Scientist: The target is an autotransporter outer membrane beta-barrel domain-containing protein from Shewanella, possibly just one domain of it: MALLIPSITLSSGLELTNALAVVSDLNVSNNVSTSERLDVVSSPGDGDAVNEHYQIVTTSHGGKNASFMVSVFMNEQAFNDGKPPIEQLKEGRSTKVFSVNLLADEYKELEARTAAYSHLVKQTGFIDSVSIETLSV

The starting nanobody, numbered sequentially along its chain, is: QVQLQESGGGLVQAGGSLRLSCAASGSTISTYYNTWYRQAPGKQREWVATMFKSGSTHYASSVEGRFTLSRDNAKNTVYLQMNSLKPEDTAVYYCNLNHLPLEYWGQGTQVTVSS

Predicted structure:
């Protein structure tokens, strides 16, 4: 999977047409902890009586995130020929790291790589891009 | 439910032409990116061409100048005009609609180019 980008300007000032952007260095961090406890729940009974019963209460805390970088290839041919990427996208002097909350409603039913691309197409500079299948995964 | 039906495949001699059609139901094709893929026997599926929502078209280097995408919104159909066909173009051609995370595939249509 990759994004086909009709036009992109790299940090070097190089302009590309029909470039491929590939999600690289995808890392999933899952720090969700789940706790269960037995709680007593009261409910009204007949007359003044109270019914008590136990239930398991589950609480979750922490986050689940994907972080990734984006490698830009000259075009589809260069990618399929195994040429190296021209550049990883930068923010200033550093490689740009993208992050997505995998617990968000729009992403929680998606595989992490699909969520990454779904997030990326919404970012500035990628709005006019489309996911395509490539000869490489 | 979105469904895609490809048609127009068949047997053609090298140098000939075919027009593939992808008719969509259950959705409006202009709200998606419209892509064609192909898969030859024993090979991985490869990207052929994409039409953007704007109508702009982009092609794999192997087919550029020979293949042309078009769209008829009234018929909710995308077309792939294939000219100057070569034996290497022999494959099952698949229509795809994409607007991540949504993606839909057709069943494919066979194109066979004889030498």
């Amino acid at each position: 999977m990759a994004l086909l980008i009709p036009s992109i300007t790299l940090s070097s000032g190089l302009e590309l047409t029909n470039a491929l952007a590939v999600v690289s260095d995808l890392n999933v961090s899952n720090n969700v902890s789940t706790s269960e406890r037995l709680d007593v729940v009261s409910s009204p009974g007949d007359g003044d009586a109270v019914n008590e019963h136990y239930q398991i209460v589950t609480t979750s805390h922490g986050g689940k995130n994907a972080s990734f970088m984006v490698s830009v290839f000259m075009n589809e041919q260069a990618f399929n020929d195994g040429k190296p990427p021209i550049e990883q996208l930068k923010e200033g002097r550093s490689t740009k790291v993208f992050s997505v909350n995998l617990l968000a409603d729009e992403y929680k039913e998606l595989e992490a790589r699909t969520a990454a691309y779904s997030h990326l197409v919404k970012q500035t500079g990628f709005i006019d891009s489309v996911s395509i299948e490539t000869l490489s995964v | 439910q979105v469904q895609l039906q490809e048609s127009g495949g068949g047997l053609v001699q090298a140098g000939g032409s075919l027009r593939l059609s992808c008719a969509a139901s259950g959705s409006t094709i202009s709200t998606y990116y419209n892509t064609w893929y192909r898969q030859a026997p024993g090979k991985q599926r490869e990207w052929v061409a994409t039409m953007f929502k704007s109508g702009s078209t982009h092609y794999a280097s192997s087919v550029e100048g020979r293949f042309t995408l078009s769209r008829d919104n009234a018929k909710n159909t995308v077309y792939l005009q294939m000219n100057s066909l070569k034996p290497e173009d022999t494959a099952v051609y698949y229509c795809n609609l994409n607007h991540l995370p949504l993606e839909y595939w057709g069943q494919g249509t066979q194109v066979t180019v004889s030498s």

Colleague: Every structure here, and every gain, loss or tie in binding, is computed rather than measured.

Scientist: If you tried H58→V in the binder, what would you anticipate for binding?

Colleague: A large predicted improvement, making this the working design. In CDR2, H58 lies against the target's L4, P6 and N18, hydrogen-bonding to N18. Valine keeps only nonbonded contact with L4 and N18. The binder also shifts: T50 reaches the target's L4 and N98 its V130, while Y33 loses a hydrogen bond to the S129 backbone. A nonpolar side chain may suit L4, though the contacts hardly explain so large a gain.

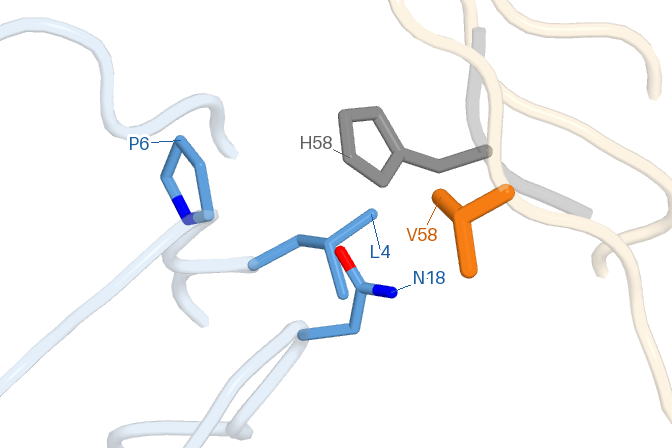
H58→V beside the target's L4, P6 and N18, with the old side chain gray, the new one orange and target residues blue. Here and below, any dashes link polar atoms that lie close in one sampled model; only those that persist from model to model count as bonds in the text.

Scientist: Weaker or stronger: the binder with L100→S?

Colleague: Much weaker, by prediction, with no reliable bound arrangement, so leucine stays. This CDR3 residue rests against the target's Y117, S118 and S131. Serine is small and polar, and the lost packing may matter in this design.

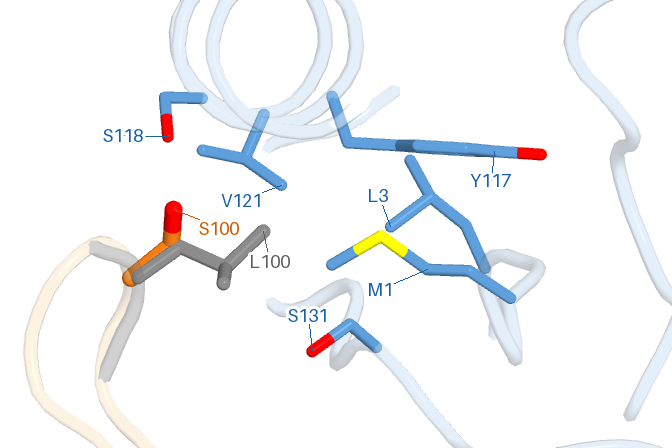
L100→S overlaid on the earlier pose, near the target's Y117, S118, V121 and S131.

Scientist: Does Y33→H make the association with the target less stable?

Colleague: No, predicted stability is about the same, and we keep tyrosine. In CDR1, Y33 contacts the target's D128 and V130. Histidine holds on to V130 and trades the D128 contact for a hydrogen bond to the S129 backbone, apparently an even exchange.

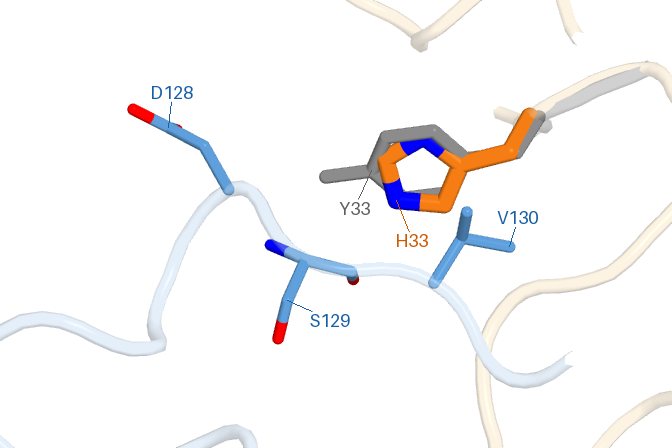
Y33→H with the target's D128, S129 and V130.

Scientist: What would you anticipate from S54→K?

Colleague: A predicted decline, so it is set aside. S54, in CDR2, has no consistent partner, whereas lysine forms a salt bridge with the target's D128. That looks favorable, and the contacts don't account for the decline.

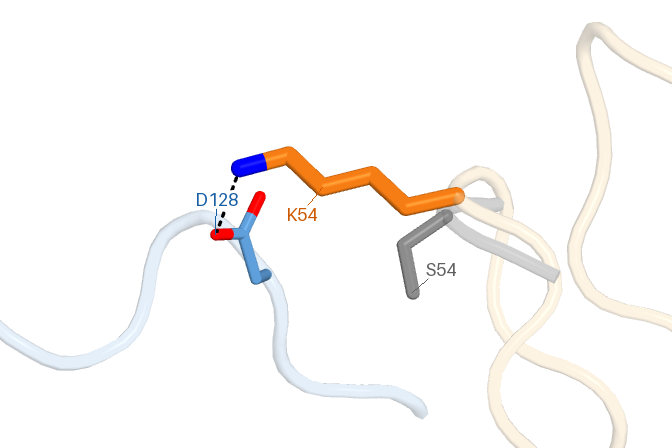
S54→K with the target's D128.

Scientist: Weaker or stronger with Y33→F?

Colleague: Neither, in the prediction, so the working design stands. Phenylalanine retains the target's D128 and V130 and also touches S129. The tyrosine hydroxyl seems dispensable, with any of these rings able to cover V130.

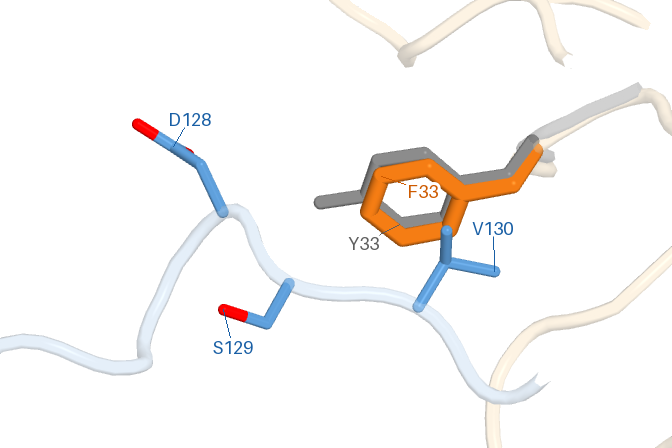
Y33→F with the target's D128, S129 and V130.

Scientist: Does Y33→H + S54→K + L100→S destabilize the association?

Colleague: No, it is predicted to become more stable, and all three enter the working design. H33 hydrogen-bonds to the target's S129 backbone, and K54 lies along D128 and forms a salt bridge with it. S100 only grazes the target's S118 and V121. The binder's S61 gains contact with Q77, while its N98 loses a hydrogen bond to S131 and its P101 leaves L110. Separately these replacements were neutral or harmful, so their effects evidently depend on one another, in a way the contacts don't reveal.

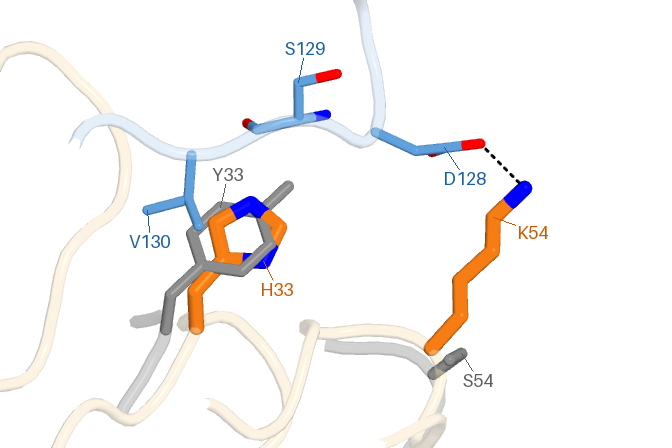
Y33→H and S54→K with the target's D128, S129 and V130.

Scientist: If you tried F52→Y + K54→S + S100→L, what would you expect?

Colleague: Essentially no predicted change, and none is adopted. In CDR2, tyrosine keeps phenylalanine's contacts with the target's L4, P6 and V130, adds I5 and hydrogen-bonds to N18. Leucine restores packing around the target's Y117, S118 and S131, but serine gives up the D128 salt bridge. Gains and losses may cancel, or each may be small.

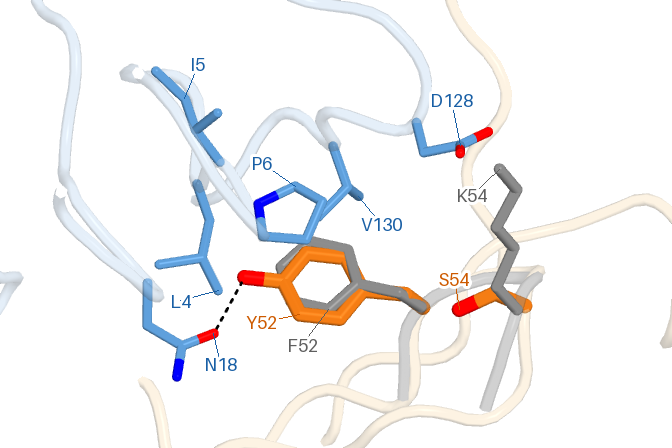
F52→Y and K54→S with the target's L4, P6, N18, D128 and V130.

Scientist: Weaker or stronger: the binder with F52→L + V58→L + N98→G?

Colleague: Far weaker, as modelled, and we discard it. No dependable complex emerges. The step removes the ring spanning the target's L4, P6 and V130, enlarges the side chain beside N18, and strips away the CDR3 side chain touching V130. Any of these could be responsible.

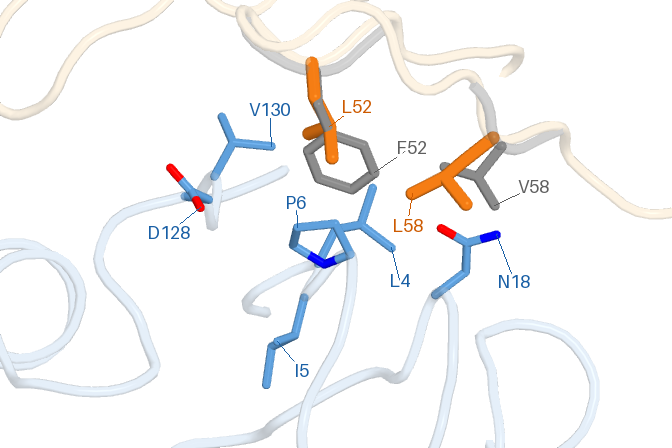
F52→L and V58→L overlaid on the earlier pose, near the target's L4, P6, N18 and V130.

Scientist: Does T31→D + T35→L + V58→Y make the complex less stable?

Colleague: No, computed stability rises, and this becomes the working design. V58 by now touches only the target's N18. Tyrosine reaches L4, N18, A19 and E76, hydrogen-bonding to the backbones of N18 and E76. In CDR1, T35 merely brushes the target's I132, whereas leucine settles against V130, a good hydrophobic match. Position 31 has no lasting contact either way.

The binder's T57 and S61 also gain hydrogen bonds, to N18 and E76 respectively, though its R45 loses a salt bridge with E133. Tyrosine's reach is a plausible contributor, but this step cannot apportion credit.

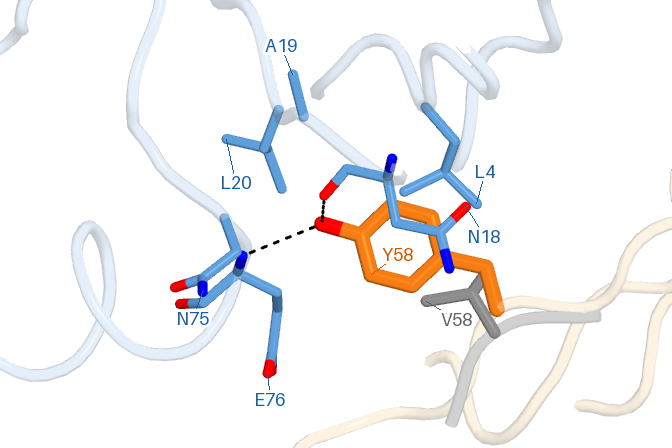
V58→Y with the target's L4, N18, A19 and E76.

Scientist: What do you anticipate for F52→Q + Y58→T + S100→I?

Colleague: A large predicted decline, so we keep the working design. Glutamine hydrogen-bonds to the target's D128 backbone and still touches V130, but abandons L4 and P6. Threonine retains L4 and a hydrogen bond to N18, yet loses A19 and E76. Isoleucine exchanges serine's hydrogen bond to the target's S118 for broader packing. Backbone hydrogen bonds involving the binder's H33 and T57 also disappear. Losing both aromatic rings may outweigh the additions, which include the returning R45 salt bridge.

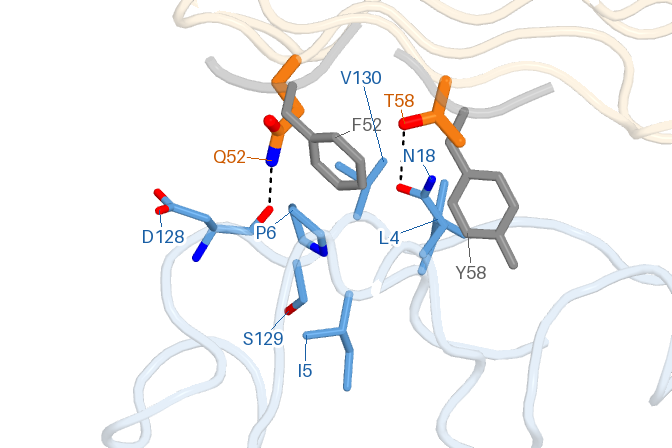
Y58→T and F52→Q with the target's L4, P6, N18, D128 and V130.

Scientist: Weaker or stronger with K54→V + Y58→F + S100→R?

Colleague: Predicted to be much weaker, and not retained. Valine loses the salt bridge to the target's D128 and scarcely reaches P6. Phenylalanine stays against L4, N18 and A19 but makes neither of tyrosine's backbone hydrogen bonds. Arginine hydrogen-bonds to the target's S129 instead of S118, while the binder's H33 loses its own bond to S129. Arginine may be displacing histidine, though the missing hydroxyl is also a suspect.

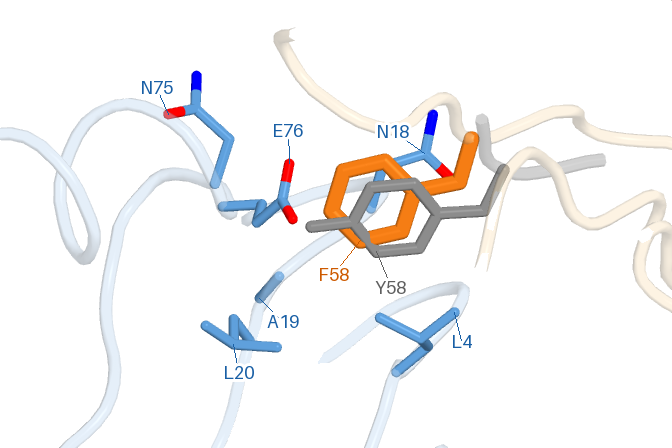
Y58→F with the target's L4, N18, A19, N75 and E76.

Scientist: Does F52→L + K54→R + N98→E make the association less stable?

Colleague: Yes, much less in the prediction, which finds no convincing placement, so we drop it. Arginine preserves the positive charge beside the target's D128, but leucine removes the ring over L4 and P6, and glutamate brings a charge near hydrophobic V130. As in the earlier step with leucine at 52, position 98 changes too, so the effects remain entangled.

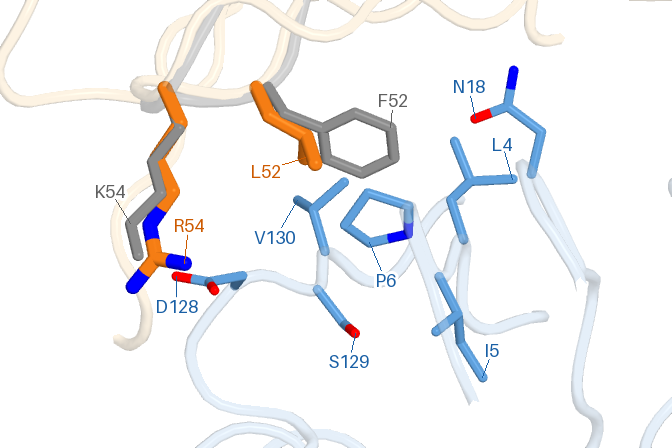
F52→L and K54→R overlaid on the earlier pose, near the target's L4, P6, D128 and V130.

Scientist: If you tried L35→Y + F52→Y + Y58→M, what would you expect?

Colleague: A steep predicted decline, with no trustworthy binding mode, so nothing carries forward. Tyrosine at 52 was tolerated in another combination, which casts suspicion on the others. Tyrosine at 35 may crowd the target's V130, and methionine cannot reproduce Y58's hydrogen bonds to the target backbone.

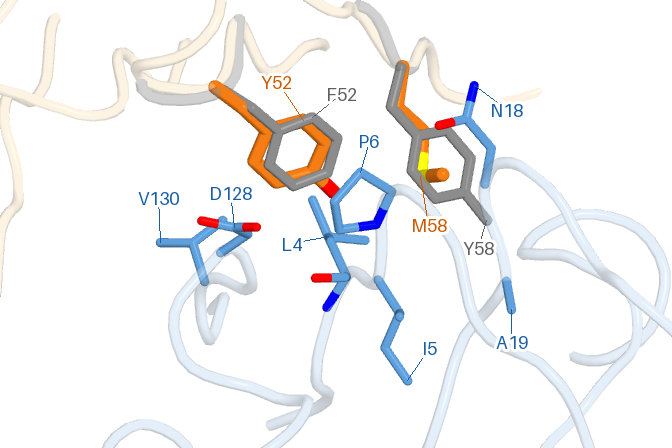
Y58→M and F52→Y overlaid on the earlier pose, near the target's L4, P6, N18, A19 and V130.

Scientist: Weaker or stronger: the binder with L35→V + T50→D + Y58→F?

Colleague: Far weaker, computationally, and left behind, with its position on the target unresolved. Valine shortens the side chain reaching the target's V130, and phenylalanine again removes the hydroxyl at 58. T50, in CDR2, sits against the target's L4, where burying an aspartate's charge could be costly.

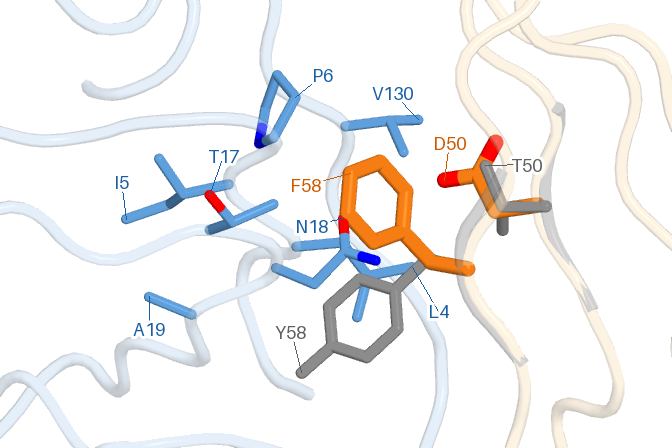
Y58→F and T50→D overlaid on the earlier pose, near the target's L4, N18, A19 and V130.

Scientist: Does N98→L destabilize the complex?

Colleague: Yes, greatly, according to the prediction, and no credible docking remains, so asparagine stays. N98 touches the target's V130, which might seem to invite leucine, so that contact doesn't explain the result. Asparagine's shape or polarity may help support CDR3. This replacement is isolated, and it suggests that changing position 98 could also have hurt the combinations containing glycine or glutamate there.

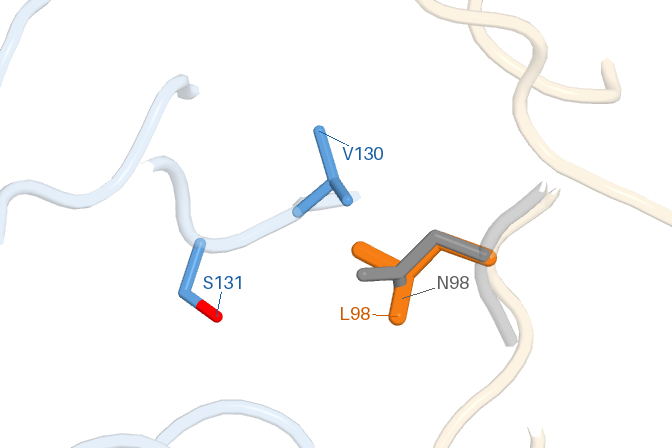
N98→L overlaid on the earlier pose, near the target's V130 and S131.

Scientist: What would you anticipate from K54→S?

Colleague: Essentially no change in predicted binding, and lysine stays. Serine replaces the salt bridge to the target's D128 with hydrogen bonds, and the binder's F52 gains contact with D128. The charge pair appears unnecessary here.

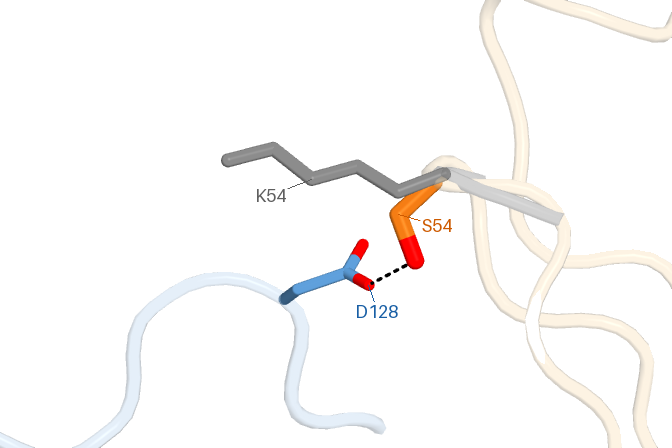
K54→S with the target's D128.

Scientist: Which design comes out best overall?

Colleague: The working design, carrying T31→D + Y33→H + T35→L + S54→K + H58→Y + L100→S. It is predicted to bind far better than the start, with a confidently modelled interface: QVQLQESGGGLVQAGGSLRLSCAASGSTISDYHNLWYRQAPGKQREWVATMFKKGSTYYASSVEGRFTLSRDNAKNTVYLQMNSLKPEDTAVYYCNLNHSPLEYWGQGTQVTVSS

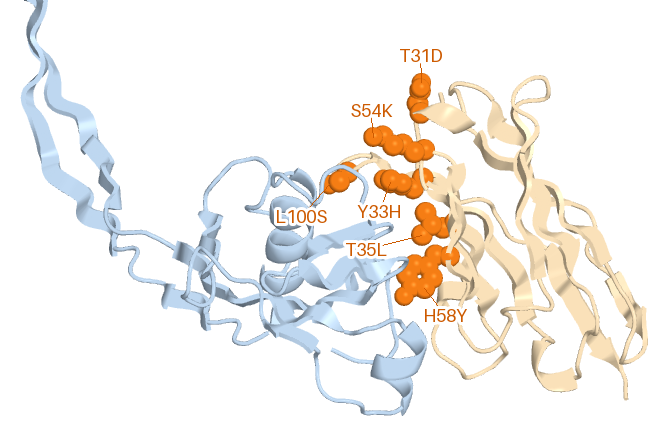
The whole final complex, with the target pale blue, the binder pale orange and side chains that differ from the start as orange spheres.

Scientist: What does this target want from a binder?

Colleague: The predictions favor covering its hydrophobic L4, P6, V130 and I132, with hydrogen bonds to the neighboring backbone. On the binder, that means an aromatic ring at 52, leucine at 35, and uncharged T50 and framework W47 against L4. They favor tyrosine at 58, reaching the target's N18 and E76 with support from the binder's T57 and S61, and asparagine at 98.

Binder position 33 accepts histidine, tyrosine or phenylalanine beside V130. Position 54 can meet D128 with lysine or serine, and the choice between serine and leucine at 100 depends on the surrounding replacements.

The clearest thing to avoid is leucine at 98. Removing the ring at 52, replacing Y58, resizing L35 or putting a charge at 50 also looks risky, although that evidence comes only from combined replacements.